The target was the CRISPR system Cms protein Csm2 from Megasphaera, possibly a single domain of it: MKDIAREAESVILQLKAENRGKWRLQTNQLRKFLTAVNSLTNHVNVYKAKHPQATELPEELVGEVQFLKVKAAYQAGRFPDVRKFMDACKMEKSITEIGTSIEKYEEFSRYMEALVAYHKYHEGDN

The starting design was a 65-residue minibinder: QSDEEVRQIFISARISLFRAYDEYIEENGESMSEEEKEEAEAILDDLMAGLEATYIAWARARRQQ

Backbone model:
């Protein structure tokens, strides 16, 4: 089993520690990116249901994976706290490493879920 | 010149939407209420989703021919 949850929590704690509470990522600042990831995950799940032996994404979904880098860069350019988040979790590298692999995409999706969950967990300490 | 050219057209269109939105907010944002900003963002989201859906539908149809 991969320790994706431990890695995701480590990233969140690192961001909070290094910025001494000045890092204040708001969920709505990532909304477009998170929506795009959720939509893409649904498309991958539909594709897998129709092609249960596939290990590779079809070309149109590979294209959408590559466009996630554009969406990530766009949000990072607009919001400094988003940029710090994307840098800390190595988002561009993580997306690049998906390539055409369904398995790698699924790992990425779980990592994203863990990042969001731990961000919410530590932000909601009140 | 074919499928790759179509893909690049959709990529360019989506990037242009991001740019147009930023320019609109830069020019008008100080005079906009939060409700107006949310409406403008919703329009951008709808247009972006439409382009994404259209490209995926086109690519799927091409693959099944």
């Amino acid at each position: 089993m991969k320790d994706i949850a431990r890695e995701a929590e480590s990233v969140i704690l690192q961001l909070k520690a290094e910025n001494r509470g000045k890092w204040r990522l708001q969920t709505n600042q990532l909304r477009k990116f998170l929506t795009a990831v959720n939509s893409l995950t649904n498309h991958v799940n539909v594709y897998k249901a129709k092609h249960p032996q596939a290990t590779e994404l079809p070309e149109e979904l590979v294209g959408e994976v590559q466009f996630l880098k554009v969406k990530a860069a766009y949000q990072a350019g607009r919001f400094p706290d988003v940029r710090k988040f994307m840098d800390a979790c190595k988002m561009e590298k993580s997306i690049t490493e998906i390539g055409t692999s369904i398995e790698k995409y699924e790992e990425f999706s779980r990592y994203m879920e863990a990042l969001v969950a731990y961000h919410k967990y530590h932000e909601g300490d009140n | 010149q074919s499928d790759e050219e179509v893909r690049q057209i959709f990529i360019s269109a989506r990037i242009s939407l991001f740019r147009a939105y930023d320019e609109y907010i830069e020019e008008n944002g100080e005079s906009m209420s939060e409700e107006e900003k949310e409406e403008a963002e919703a329009i951008l989201d709808d247009l972006m989703a439409g382009l994404e859906a259209t490209y995926i539908a086109w690519a799927r149809a091409r693959r099944q021919q």

The site was largely helical. The target's F67 and Y74 offered aromatic surfaces, surrounded by acidic E59, E60 and E64 and basic K32, K71 and R78. The binder's first helix lay against F67 and Y74, while its second reached from K32 to E60. All structures and binding outcomes here came from computation, not measurement.

## Variant 1: F18M, M48F

These substitutions gave a predicted loss against the starting design. Binder F18 had rested on the target's F67, K71 and Y74, whereas M48 had no stable contact. The variant could not be placed confidently, perhaps because flexible methionine replaced a flat ring poorly.

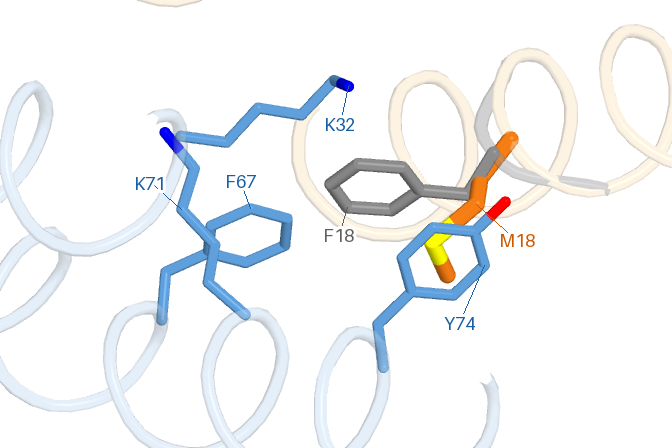
F18M is overlaid on the earlier pose near target F67, K71 and Y74, with the old side chain gray, the new one orange and target residues blue. Dashes in these pictures mark polar contacts in a single prediction; the text goes by what most predictions agree on, which may be fewer bonds.

## Variant 2: I15M, A59S

Predicted affinity decreased with I15M and A59S. Binder I15 had grazed the target's F67 and V70, and A59 had sat against target E60. No reliable pose emerged, and these modest contacts did not explain why.

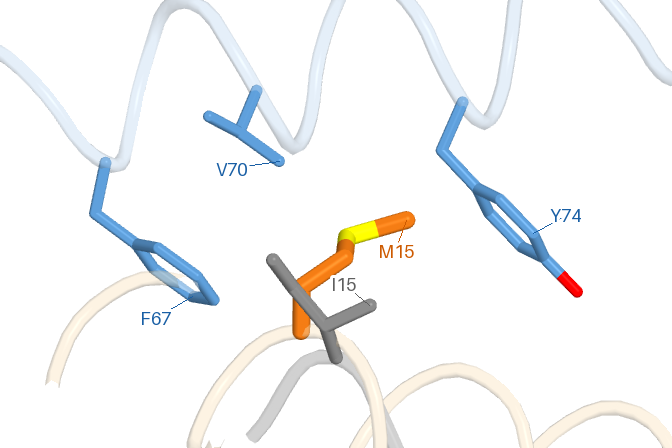
I15M is shown beside target F67, V70 and Y74.

## Variant 3: R14Q, F18Y, E23A

Together these produced a large predicted gain and became the running best. In the first helix, R14 had formed a salt bridge with target E64 but sat near the like-charged K71. Neutral Q14 removed that clash, hydrogen-bonded to the backbone of target F67, and packed against F67 and V70. Y18 kept a ring on target Y74 and also met V70, while position 23 made no steady contact either way.

The pose shifted too, bringing binder R7 against target V62 and G63 and ending the close approach of binder E4 to target E59. Less repulsion plausibly helped, though no single substitution could be credited.

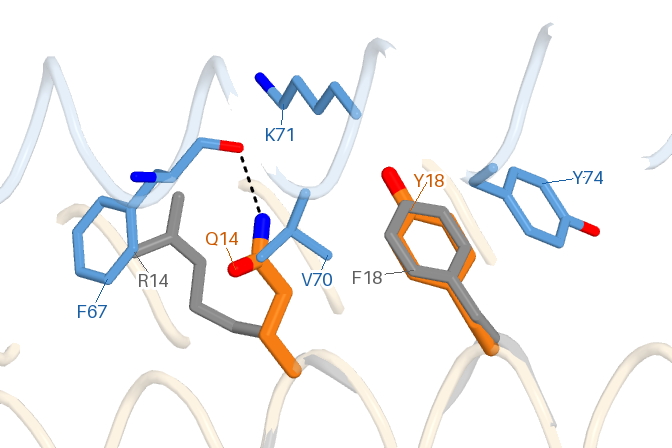
R14Q and F18Y appear with target F67, V70, K71 and Y74, the old binder overlaid on the new pose.

## Variant 4: R7D, E52A, I56S

A large predicted loss followed. Binder R7 had paired with target E59, E52 with target K71, and I56 had packed against target E60 and E64. The pose became uncertain, consistent with losing two salt bridges and putting an acid beside E59.

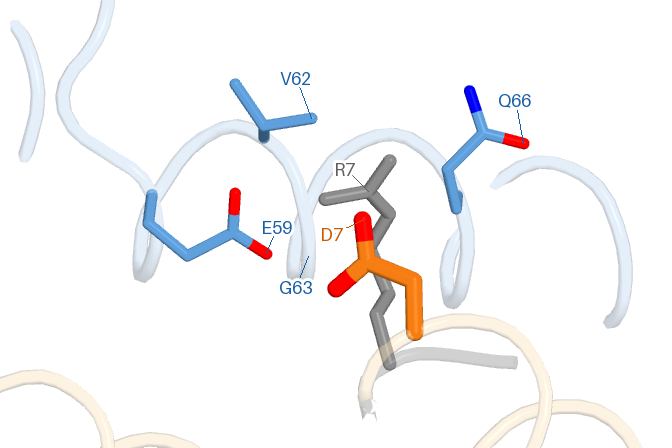
R7D is superimposed on the earlier pose near target E59, V62, G63 and Q66.

## Variant 5: I11W, Q14D

This pair sharply decreased predicted affinity, leaving no dependable pose. Binder I11 had fitted against target Q66 and F67, where tryptophan may have been too bulky. Aspartate also lacked the side-chain hydrogen-bond donor that Q14 could offer the target backbone.

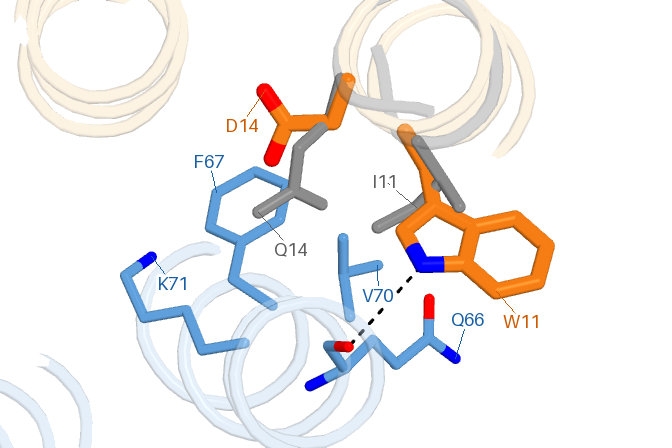
I11W and Q14D are drawn with target Q66, F67, V70 and K71.

## Variant 6: Y55H, I56V

Predicted affinity increased, and both substitutions were carried forward. In the second helix, H55 preserved tyrosine's hydrogen bond to target E59 and its packing on E59 and F67. V56 still touched target E60 but no longer E64, and binder Q14 lost its backbone hydrogen bond. Smaller side chains may have fitted more comfortably, but the contacts did not account for the gain.

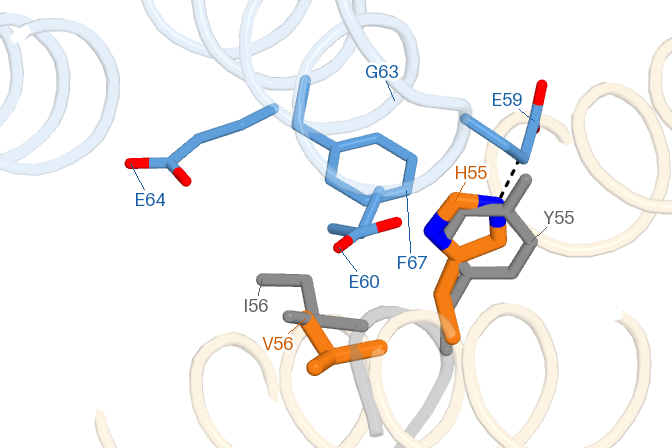
Y55H and I56V are shown among target E59, E60, G63, E64 and F67.

## Variant 7: Y18I, E41F

The result was a large predicted loss, with no trustworthy pose. Binder Y18 had covered target V70 and Y74, while E41 had hydrogen-bonded to target Q29 and paired with K32. Isoleucine offered no aromatic face, and phenylalanine could supply neither polar interaction.

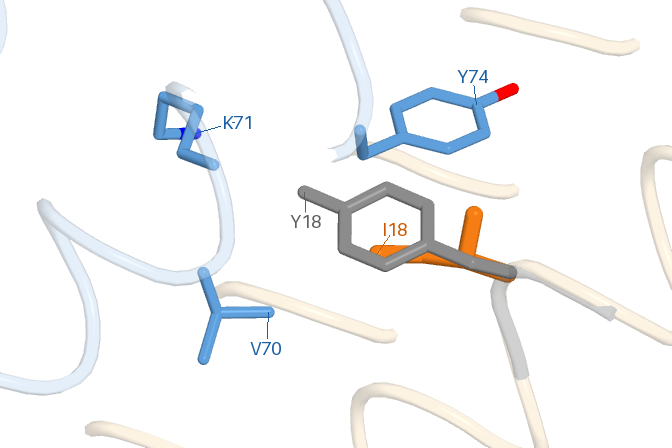
Y18I is laid onto the earlier pose beside target V70, K71 and Y74.

## Variant 8: F10L, I11R

Predicted affinity fell steeply with these neighboring substitutions. Binder F10 and I11 had both pressed on target F67. Removing a ring and adding a charge probably disturbed that nonpolar cluster, although the pose was too uncertain to tell.

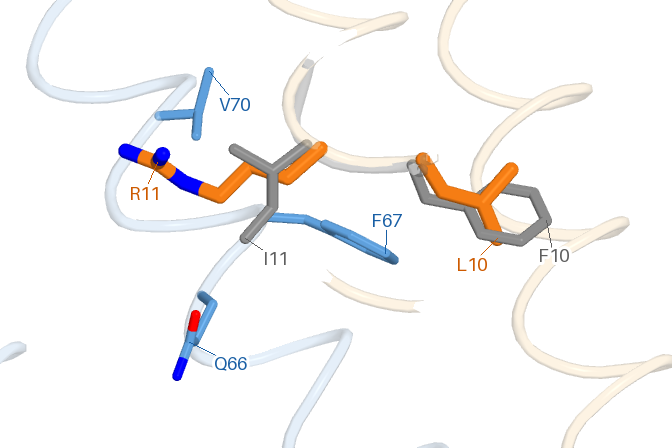
F10L and I11R are overlaid on the earlier pose near target Q66, F67 and V70.

## Variant 9: R7Y, F10Y

Introducing two tyrosines brought a large predicted loss and an unresolved pose. Y7 lacked the charge that had linked binder R7 to target E59. Y10 kept its ring but added a hydroxyl, which may have been awkward beside target F67.

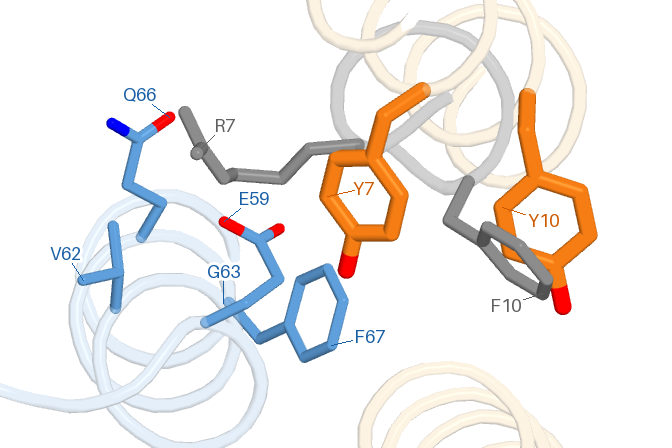
R7Y and F10Y appear on the earlier pose with target E59, V62, G63, Q66 and F67.

## Variant 10: I15V, E52K, R63L

This combination greatly decreased predicted affinity and could not be positioned reliably. Binder I15 had only brushed target V70, while E52 had rested on F67 and R63 had paired with E60. Leucine could not keep that salt bridge, and K52 may have been repelled by target K71.

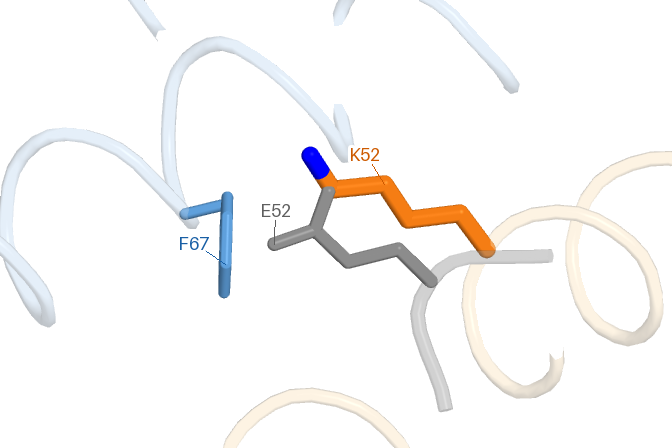
E52K is shown next to target F67.

## Variant 11: R7E, Y18M

A large predicted loss accompanied this pair. Binder position 7 turned negative where it had faced target E59, and position 18 gave up the ring lying on target V70 and Y74. Either could have explained the lack of a convincing pose.

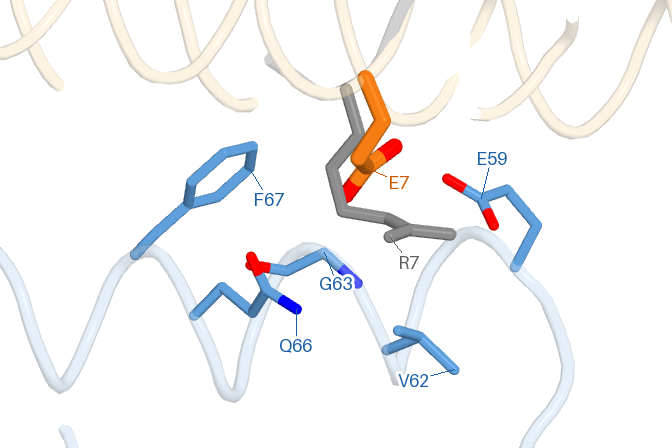
R7E is superimposed on the earlier pose near target E59, V62, G63, Q66 and F67.

## Variant 12: E38A, E52Q

These substitutions yielded a predicted gain and joined the running best. Binder position 38 had no stable contact before or after. Q52 retained glutamate's packing on target F67 and added packing and a hydrogen bond with E64, suggesting that a neutral amide suited this acidic neighbor better. Binder Q14 also recovered its backbone hydrogen bond and its contact with target V70, and Y18 reached target K71.

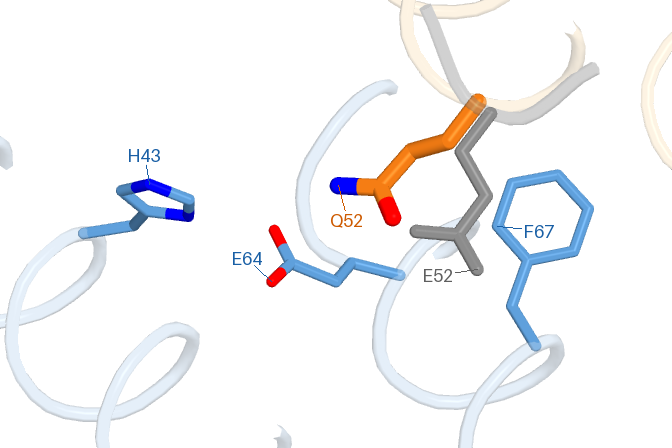
E52Q is drawn with target H43, E64 and F67.

## Variant 13: F10H, Y18R

Predicted affinity dropped heavily, and no clear pose remained. Histidine was more polar than the binder phenylalanine that had touched target F67. R18 replaced a ring lying on target V70, K71 and Y74 with a positive charge, which K71 may have repelled.

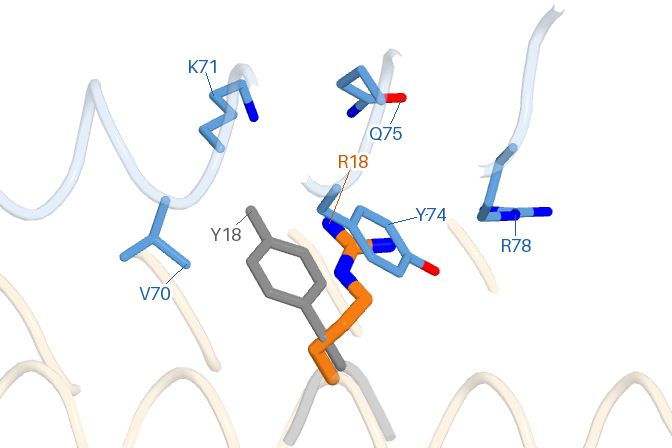
Y18R is laid onto the earlier pose among target V70, K71, Y74, Q75 and R78.

## Variant 14: R7Y, Q14A

The outcome was a large predicted loss. Binder position 7 again lost the charge that paired with target E59, and alanine could not make Q14's side-chain hydrogen bond to the target's F67 backbone. The binder's placement became doubtful.

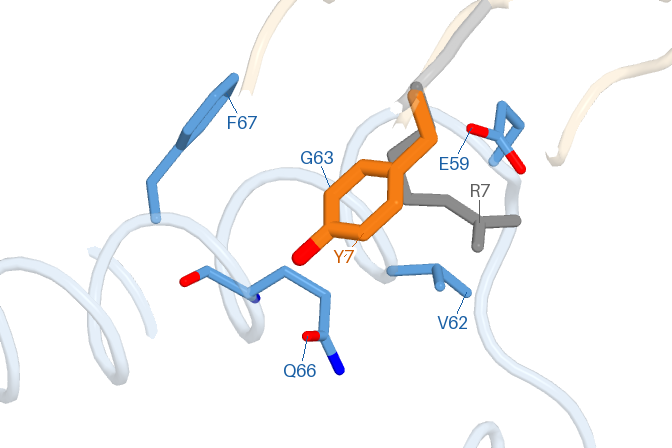
R7Y is overlaid on the earlier pose beside target E59, V62, G63, Q66 and F67.

## Variant 15: F10W, R60Q

Predicted affinity decreased greatly. This variant did keep a pose, but W10 lacked F10's steady contact with target F67, and binder Q60 lost arginine's salt bridge to target E60. Binder E41 also lost its hydrogen bond to target Q29. A larger ring, it seemed, did not guarantee more packing.

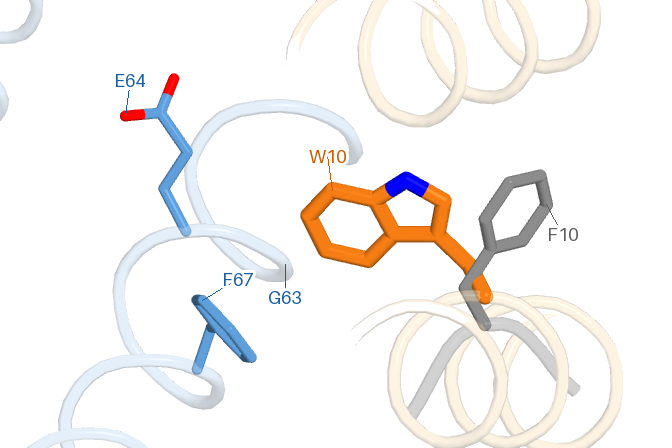
F10W is shown near target G63, E64 and F67.

## Variant 16: Y21M, D22S

This pair caused a large predicted loss, leaving the pose in doubt. Binder Y21 had only skimmed target Y74 and R78, but D22 had hydrogen-bonded to the former and formed a salt bridge with the latter. Losing that acid was the likelier cause.

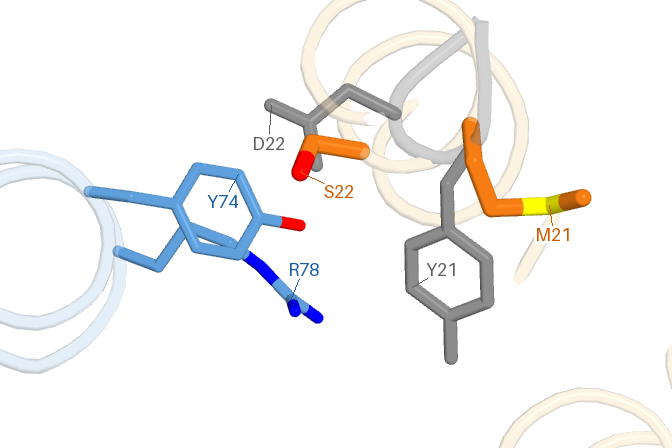
Y21M and D22S appear on the earlier pose with target Y74 and R78.

## Variant 17: R7A, Q14F, Q52K

These gave a large predicted loss and no credible pose. A7 removed the charge facing target E59, F14 could not donate a side-chain hydrogen bond to the target backbone, and K52 replaced the amide that had engaged target E64. Their separate effects remained unknown.

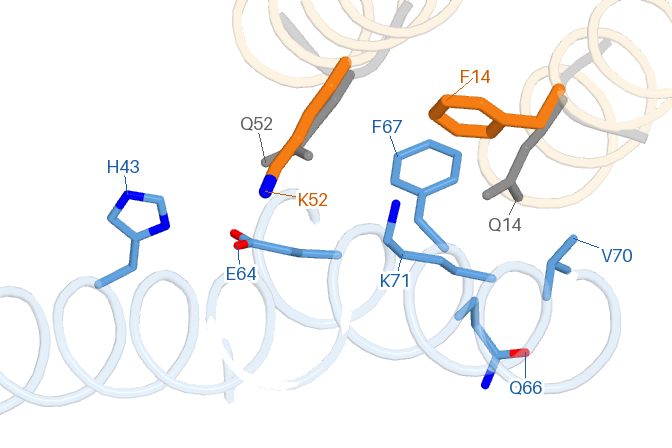
Q14F and Q52K are superimposed on the earlier pose near target H43, E64, Q66, F67, V70 and K71.

## The final design

Variant 12 was the best overall, with a confidently modelled interface and a large predicted gain over the start. It carried R14Q, F18Y, E23A, E38A, E52Q, Y55H and I56V.

Its sequence was: QSDEEVRQIFISAQISLYRAYDAYIEENGESMSEEEKAEAEAILDDLMAGLQATHVAWARARRQQ

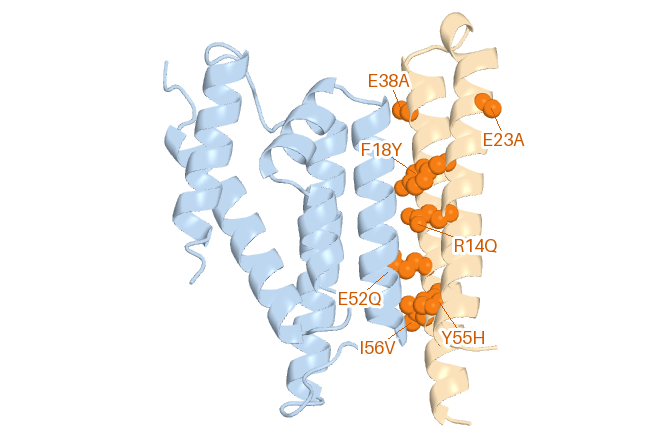
The final complex shows the target in pale blue, the binder in pale orange and side chains changed from the start as orange spheres.

The predictions favored enclosing target F67 with nonpolar binder residues F10 and I11, alongside Q14, Q52 and H55, which combined packing with hydrogen bonds. Position 18 appeared to need an aromatic ring against target V70 and Y74, and compact V56 sufficed beside target E60. Around this core, they favored complementary charges: binder R7 facing target E59, R60 and R63 facing target E60, D22 facing target R78, and E41 and D45 facing target K32.

They disfavored removing R7's charge or position 18's ring, replacing F10, adding bulk or charge at 11, putting lysine at 52, and giving up the acids at 22 and 41. Because substitutions always came in groups, each of these preferences remained an inference.